Interviewer: The target is a bacterial recombinase, with this sequence: MENRKKKAWIYTRIDAPEDSHGTLKKQYEQLNTYGEQFQMKIAGSSSDMGEETRLERSGLNLFLEAKDSREIEVLLILDSSRISRDKNLCREFLCRMTKAGLRCVLLWRGFYLSVRSRRMKQEVHRWIIT
The starting design is a 76-residue minibinder: QLSPASRRRFMDAVAEAAEGVQKTDSPREKLRIFRRQARRLLREGDPDAAREFDRRVVAPAEAAGDDHVVDLHLLQ

Modelled complex:
């Protein structure tokens, strides 16, 4: 059985200068720190600017085009609002990602959520958290 | 932004939920556990902590639905 770093993609988004999640750089730094803490390899990143009412956007499209060729296993985002504030769009996105076999990790200060499909096996966590 | 007291109650709810959801693989049971914590925060008279818990935990779990498993983990 081989132990290797999970490959992750970082996705960030801002609505406007007053975005409560900070600048795109700050969001990236938070997610990159998580990836290092969990021994992930960051295999790519993308961003979007502006309020989006659909999932068709350039930063998400870059991820979708790259995820198979770069063997991405984890999508790192700060929370579901980076995808959409609309629950139905978030559900559509989560279904699309988990059907592709990815985990979505929603990271906040002090905790994270990991979202996987029911059919995906629960993995033994081999990451060291210190 | 939460007050220091509300943030403590929020993180306590996160910690309890994280422990509870480890005991089941049922998405419906996990969602019930998350919702119980949000209701507890309201009963304790902290609507700001309850709203934040709903936003950060309950809403993503509701969006995930019955086809997904949501696990919650503490960080340092």
């Amino acid at each position: 059985m081989e132990n290797r770093k999970k490959k992750a993609w970082i996705y960030t988004r801002i609505d406007a200068p007053e975005d409560s999640h900070g600048t795109l750089k700050k969001q990236y730094e938070q997610l990159n720190t998580y990836g290092e803490q969990f021994q992930m390899k960051i295999a790519g990143s993308s961003s979007d600017m502006g309020e989006e009412t659909r999932l068709e956007r350039s930063g998400l499209n870059l991820f979708l085009e790259a995820k198979d060729s770069r063997e991405i296993e984890v999508l790192l985002i700060l929370d579901s609002s980076r995808i959409s504030r609309d629950k139905n769009l978030c559900r559509e996105f989560l279904c699309r990602m988990t059907k592709a076999g990815l985990r979505c990790v929603l990271l906040w200060r002090g905790f994270y959520l990991s979202v996987r499909s029911r059919r995906m096996k629960q993995e033994v966590h081999r990451w060291i958290i210190t | 932004q939460l007050s220091p007291a509300s943030r403590r109650r929020f993180m306590d709810a996160v910690a309890e939920a994280a422990e509870g959801v480890q005991k089941t693989d049922s998405p419906r049971e996990k969602l019930r556990i998350f919702r119980r914590q949000a209701r507890r925060l309201l009963r304790e008279g902290d609507p700001d902590a309850a709203r934040e818990f709903d936003r950060r935990v309950v809403a993503p779990a509701e969006a995930a639905g019955d086809d997904h498993v949501v696990d919650l983990h503490l960080l340092q």
Structures and outcomes here all come from a structure prediction model, not from measurement, and real binding may differ. The first mutant changes strand 1 of the binder, V69→I + D71→E. How does it compare with the start?

Designer: It is predicted to boost binding, so it becomes the incumbent, the best design so far. I69 keeps V69's contacts, pairing backbone to backbone with the target's R116 and packing on R116 and R118. E71 keeps D71's backbone bond to S114 and adds a salt bridge with R116, probably because its longer acidic side chain reaches that positive charge. The two edits' shares can't be separated.

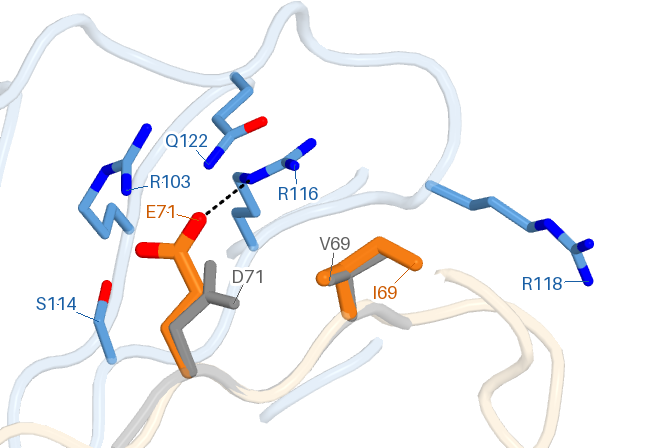
V69→I + D71→E beside the target's R103, S114, R116 and R118; old side chains are gray, new ones orange, target residues blue. These views use one predicted model apiece and draw its polar contacts as dashes; the text counts only contacts that most of the models share.

Interviewer: Next come F10→Y in helix 1 and R56→I in helix 3. What happens?

Designer: Predicted affinity falls sharply, and the incumbent stays. Y10 still packs on the target's F111. I56 still packs on D79, W108 and F111, but it loses R56's salt bridge with D79 and hydrogen bond to H21. Those losses may contribute, though the pair doesn't show which edit does the harm.

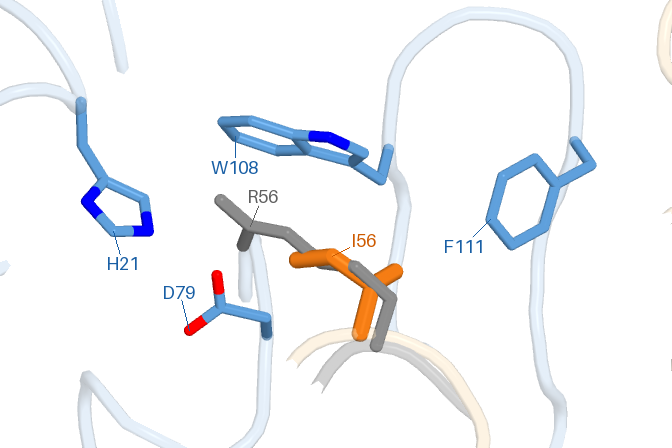
R56→I, near the target's H21, D79, W108 and F111.

Interviewer: P60→A + A63→L, both in helix 3?

Designer: This mutant is predicted to diminish binding by a wide margin, so neither edit is kept. P60 packs on the target's L106 and L113, while A60 hardly reaches them. L63 extends A63's packing on C90 and R91 to K87 and L94, but nearby E62 loses its salt bridge with K87. One plausible reason is that small A60 leaves a greasy patch poorly covered.

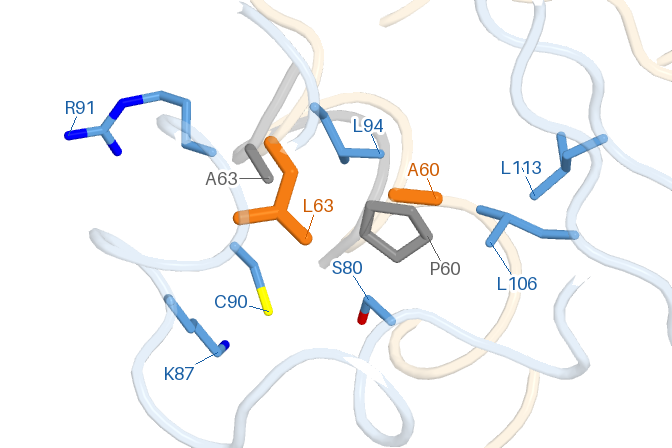
P60→A + A63→L, with the target's K87, C90, R91, L106 and L113.

Interviewer: H68→A is a single edit, in the loop before strand 1. Does it matter?

Designer: It is predicted to boost binding, and A68 is carried forward. That is surprising from the contacts alone: H68 packs on the target's C95, T98, V115 and R116 and hydrogen-bonds to T98, whereas A68 makes only slight contact there. The binder's A64 does gain packing on V115, but that hardly explains the gain.

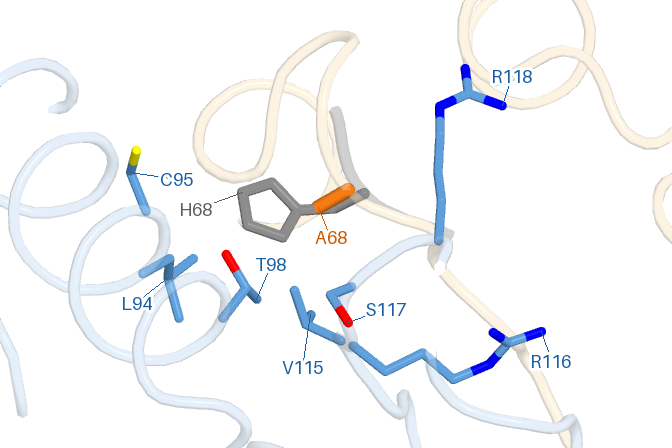
H68→A, facing the target's C95, T98, V115 and R116.

Interviewer: How about R55→A in helix 3 with L75→N in the loop after strand 1?

Designer: Predicted affinity falls, and the incumbent holds. R55 has a salt bridge with the target's D79, though it also sits near the like-charged R82; A55 has no steady contact. N75 keeps the backbone bond to G110 and packing on G110 and F111, but gives up F38 and Y112. Polar N75 probably suits those aromatic rings less well than L75, though losing R55 could matter too.

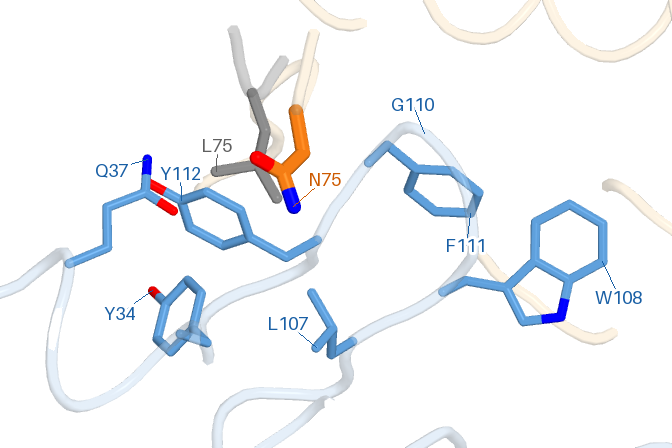
L75→N among the target's Y34, G110, F111 and Y112.

Interviewer: Then V57→F, alone in helix 3. Does a larger side chain help?

Designer: No: binding is predicted to drop a long way, and V57 stays. F57 packs on the target's F111, as V57 does, and adds L113. Elsewhere, though, the binder's M11 loses packing on G110, A64 loses V115, and R7 loses its hydrogen bond to R109's backbone. The bulkier ring may disturb its neighbors, even though a few other contacts appear.

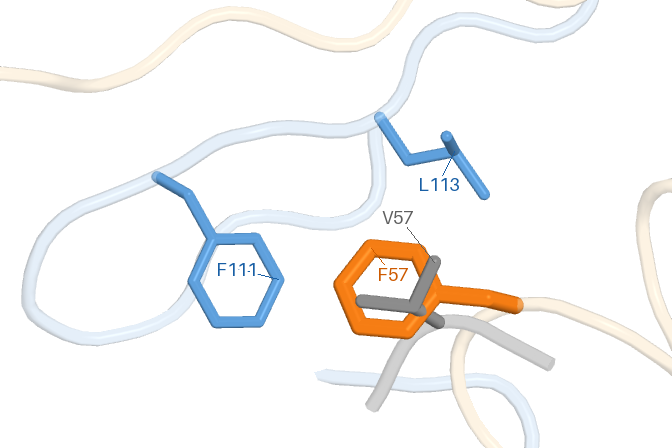
V57→F, close to the target's F111 and L113.

Interviewer: R56→F + A63→E, again in helix 3?

Designer: This one is predicted to boost binding and becomes the incumbent. F56 keeps R56's packing on the target's D79 and W108 but loses its packing on F111 and the salt bridge with D79. E63 keeps A63's packing on C90 and R91, and adds a salt bridge with K87 and a hydrogen bond to S80. The new opposite-charge pairing is a likely help, but the edits arrive together, so neither gets sole credit.

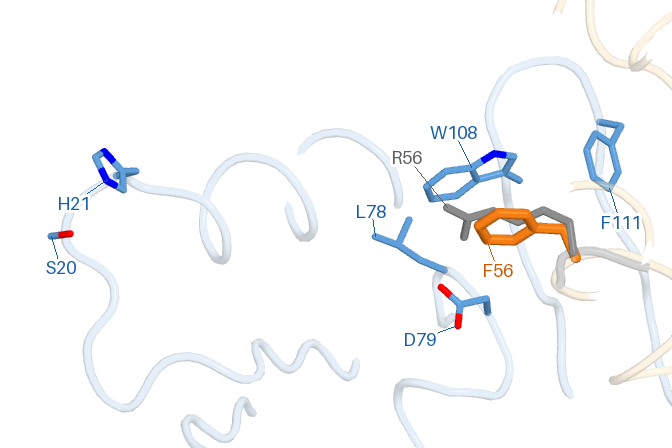
R56→F, near the target's D79, W108 and F111.

Interviewer: What about P60→E + L75→A?

Designer: Predicted affinity falls heavily, and both edits are dropped. In the incumbent, P60 packs on the target's L106 and L113, and L75 on Y34, F38, L107, G110, F111 and Y112. The model can't place this mutant reliably, so its new contacts can't be read. Charged E60 and small A75 both look poorly matched to greasy surroundings.

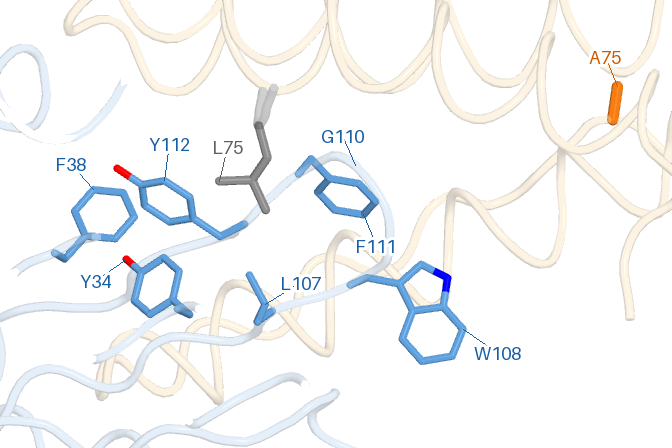
L75→A, laid onto the earlier design's pose, beside the target's Y34, F38, F111 and Y112.

Interviewer: V70→S in strand 1, with Q76→T near the end of the chain?

Designer: Binding is predicted to diminish greatly, leaving the incumbent in place. V70 packs on the target's L113 and Q76 on I129, but the model settles on no trustworthy position for the mutant. Swapping greasy V70 for polar S70 may weaken the match to L113; T76's share is unknown.

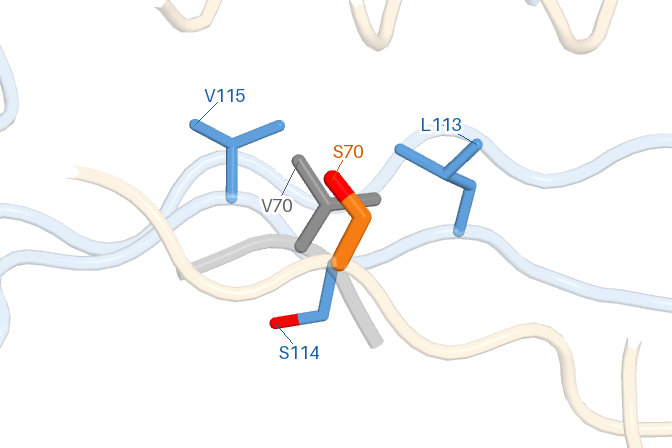
V70→S, laid onto the earlier design's pose, with the target's L113, S114 and V115.

Interviewer: P60→E returns, now with I69→M. Is that combination any different?

Designer: It too is predicted to cost a great deal of affinity, and it goes no further. The incumbent's P60 covers the target's L106 and L113, while I69 pairs with R116's backbone and packs on R116 and R118. With no dependable pose for the mutant, the contacts can't divide the blame. A charge at position 60 remains a reasonable suspect.

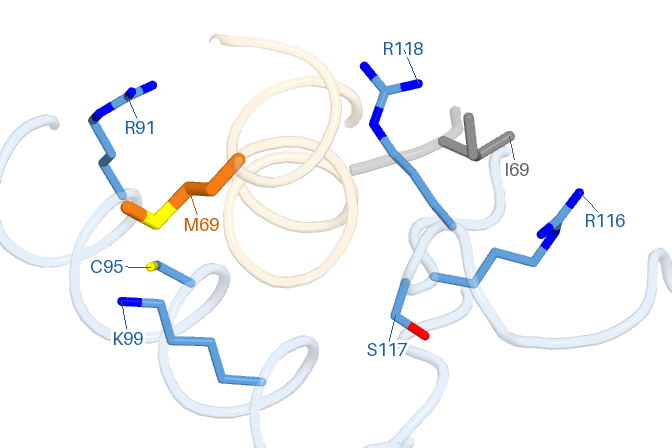
I69→M, laid onto the earlier design's pose, near the target's R116, S117 and R118.

Interviewer: F10→L + P60→L keeps both positions greasy. How does that go?

Designer: Predicted affinity still drops steeply, so the incumbent survives. F10 packs on the target's F111, and P60 on L106 and L113. The mutant's placement is too uncertain to show what replaces those contacts. Losing F10's aromatic ring may hurt, but a greasy side chain at both positions is evidently not enough.

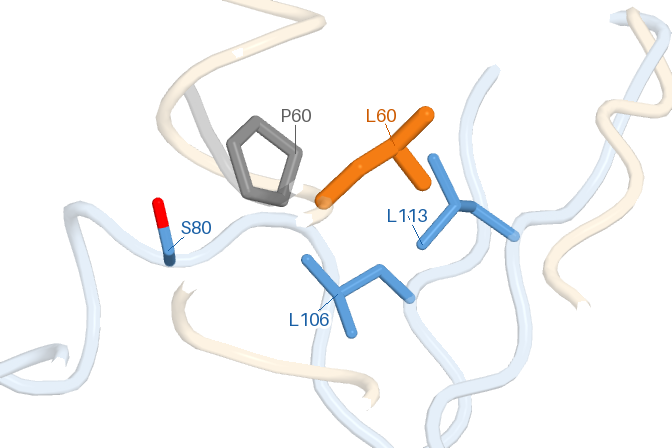
P60→L, laid onto the earlier design's pose, by the target's S80, L106 and L113.

Interviewer: L75→M, by itself?

Designer: Predicted affinity is essentially unchanged, and L75 is retained. M75 keeps the backbone bond to the target's G110 and packs on Y34, L107, G110, F111 and Y112, losing only F38. M75 is also large and greasy, which probably explains why the swap is tolerated.

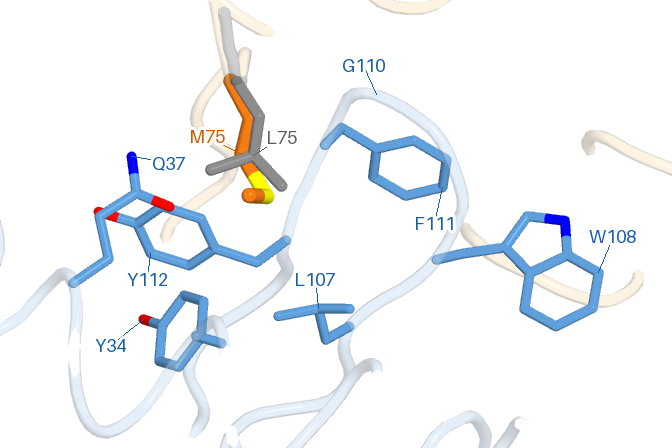
L75→M, surrounded by the target's Y34, L107, F111 and Y112.

Interviewer: E62→Y in helix 3 and L74→N in strand 1?

Designer: The pair is predicted to diminish binding, and the incumbent is kept. Position 62 keeps its backbone hydrogen bond to the target's R91. L74 has only light contact with G110, F111 and I129, and N74 loses the last of these. R7 even gains a hydrogen bond to R109's backbone, so these contacts don't really account for the fall.

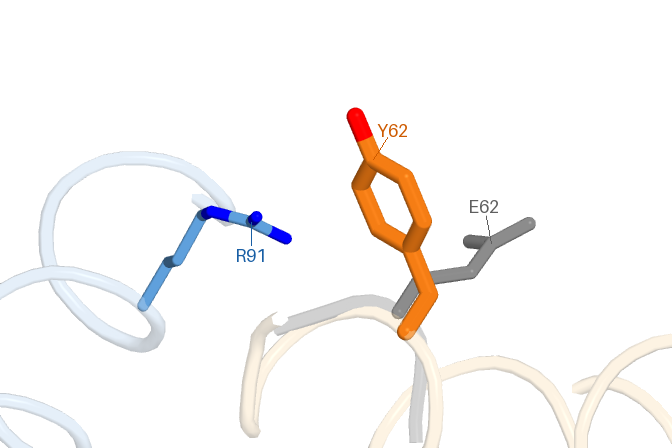
E62→Y, next to the target's R91.

Interviewer: E63→G + H73→P?

Designer: Predicted affinity falls by a large amount, and neither edit is adopted. E63 bridges to the target's K87, hydrogen-bonds to S80 and packs on C90 and R91. H73 pairs backbone to backbone with Y112 and packs on Y112 and H125. The mutant has no reliable pose, but proline often disrupts strands, so P73 is a likely problem. G63 also removes a useful charge.

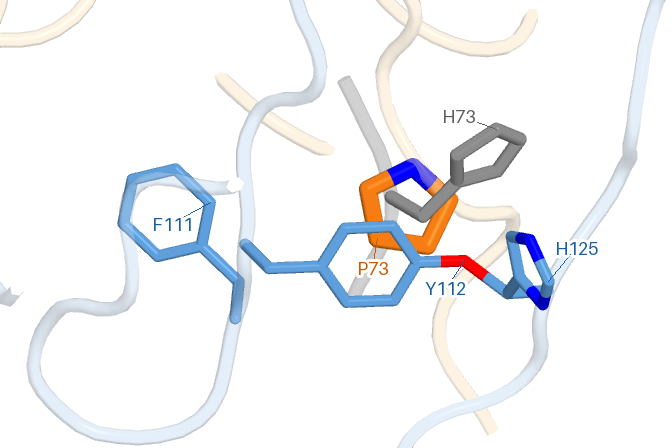
H73→P, near the target's F111, Y112 and H125.

Interviewer: F56→Y + E71→Y puts two tyrosines in. What do the predictions say?

Designer: They show a large loss of affinity, and the incumbent remains. Y56 keeps F56's packing on the target's D79 and W108 and gains a hydrogen bond to H21. Y71 keeps the backbone bond to S114 and some packing on R116, but loses E71's salt bridges with R103 and R116. Losing that negative charge is the clearest suspect, though F56→Y could contribute.

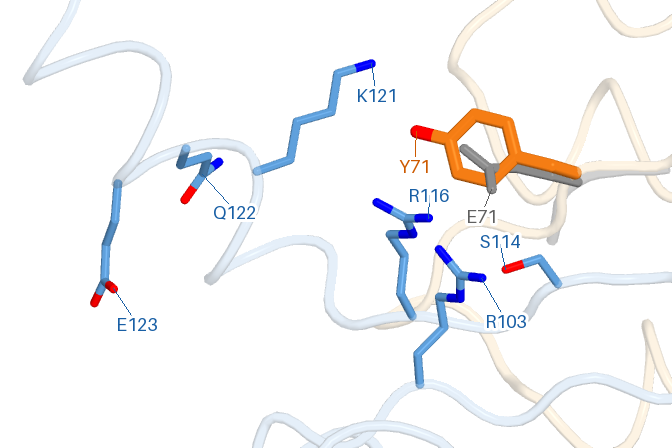
E71→Y, facing the target's R103, S114 and R116.

Interviewer: D67→E, a small edit in the loop before strand 1?

Designer: It makes no real difference to predicted binding, so D67 is kept. Either acid makes only faint contact with the target's R118. The charge is unchanged, which fits the flat result.

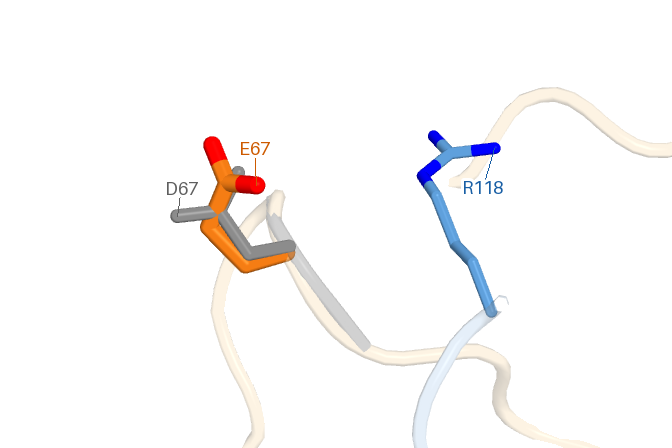
D67→E, beside the target's R118.

Interviewer: F56→L + A64→R, both in helix 3?

Designer: Binding is predicted to weaken severely, and both edits are rejected. F56 packs on the target's D79 and W108, and A64 on V115. The model finds no credible pose for the mutant. Bulky, charged R64 seems a poor match for V115, but L56 may also matter.

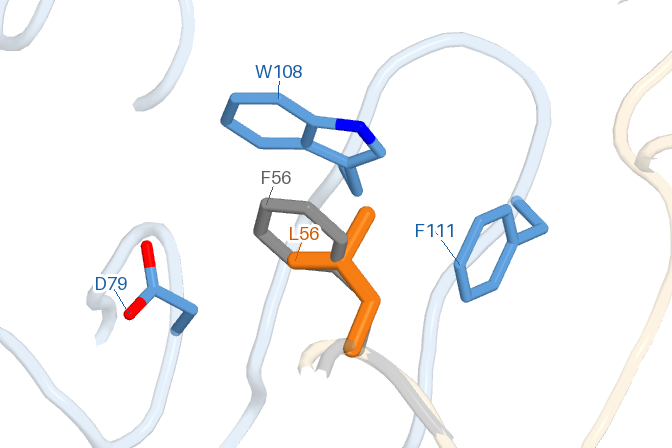
F56→L, laid onto the earlier design's pose, near the target's D79, W108 and F111.

Interviewer: A64→L + D67→K?

Designer: Another large predicted fall; the incumbent stands. L64 adds L94 to A64's packing on the target's V115, and K67 packs on C95. But E52 loses its hydrogen bond to W108, and E62 its backbone bond to R91. Extra bulk at position 64 may disturb the helix's fit, though K67 also places a positive charge near R118.

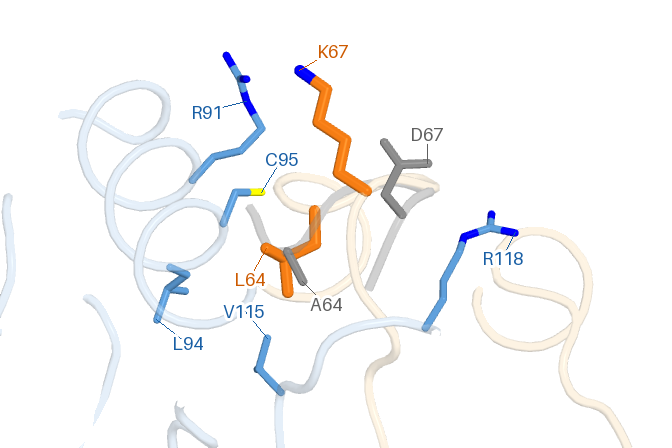
A64→L + D67→K, near the target's L94, C95, V115 and R118.

Interviewer: Finally, E71→Y alone?

Designer: Predicted affinity falls far, so this edit is enough to do serious harm without F56→Y. Y71 again keeps the backbone bond to the target's S114 but loses the salt bridges with R103 and R116. An uncharged ring probably can't replace an acid between two positive residues. The incumbent is unchanged.

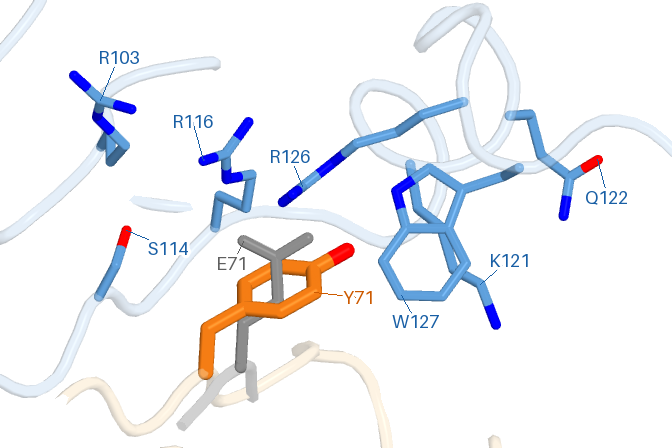
E71→Y, among the target's R103, S114, R116 and K121.

Interviewer: So which design finishes best?

Designer: The mutant carrying V69→I, D71→E, H68→A, R56→F and A63→E. Its predicted affinity is far above the start's.
The final sequence is: QLSPASRRRFMDAVAEAAEGVQKTDSPREKLRIFRRQARRLLREGDPDAAREFDRFVVAPAEEAGDDAIVELHLLQ

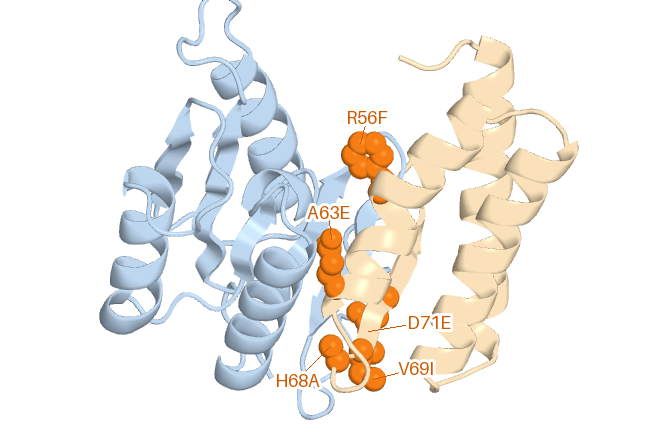
The whole final complex, target pale blue and binder pale orange, with the side chains that differ from the start as orange spheres.

Interviewer: What does this target want from a binder?

Designer: The predictions favor a strand whose backbone pairs with the target's Y112, S114 and R116, and they advise against proline at position 73, though that was tried only alongside E63→G. Position 71 needs an acid for R103 and R116; tyrosine fails there even alone. An acid at 63 suits K87, but its gain came together with F56.

Greasy contacts matter as well. Position 75 favors a large greasy side chain, L or M, over N or A, although those two were tested only in pairs. V57 should stay: F there is harmful by itself. F10, P60 and V70 cover F111, L106 and L113, and every mutant replacing one of them does much worse, always with a second edit present. F56 works beside E63, while I, L and Y at 56 appear only in losing pairs.

Near V115, small is the safer choice: A68 beats H68 in isolation, and A64 outlasts L and R in paired tests. At 67, either acid is acceptable, and K is doubtful.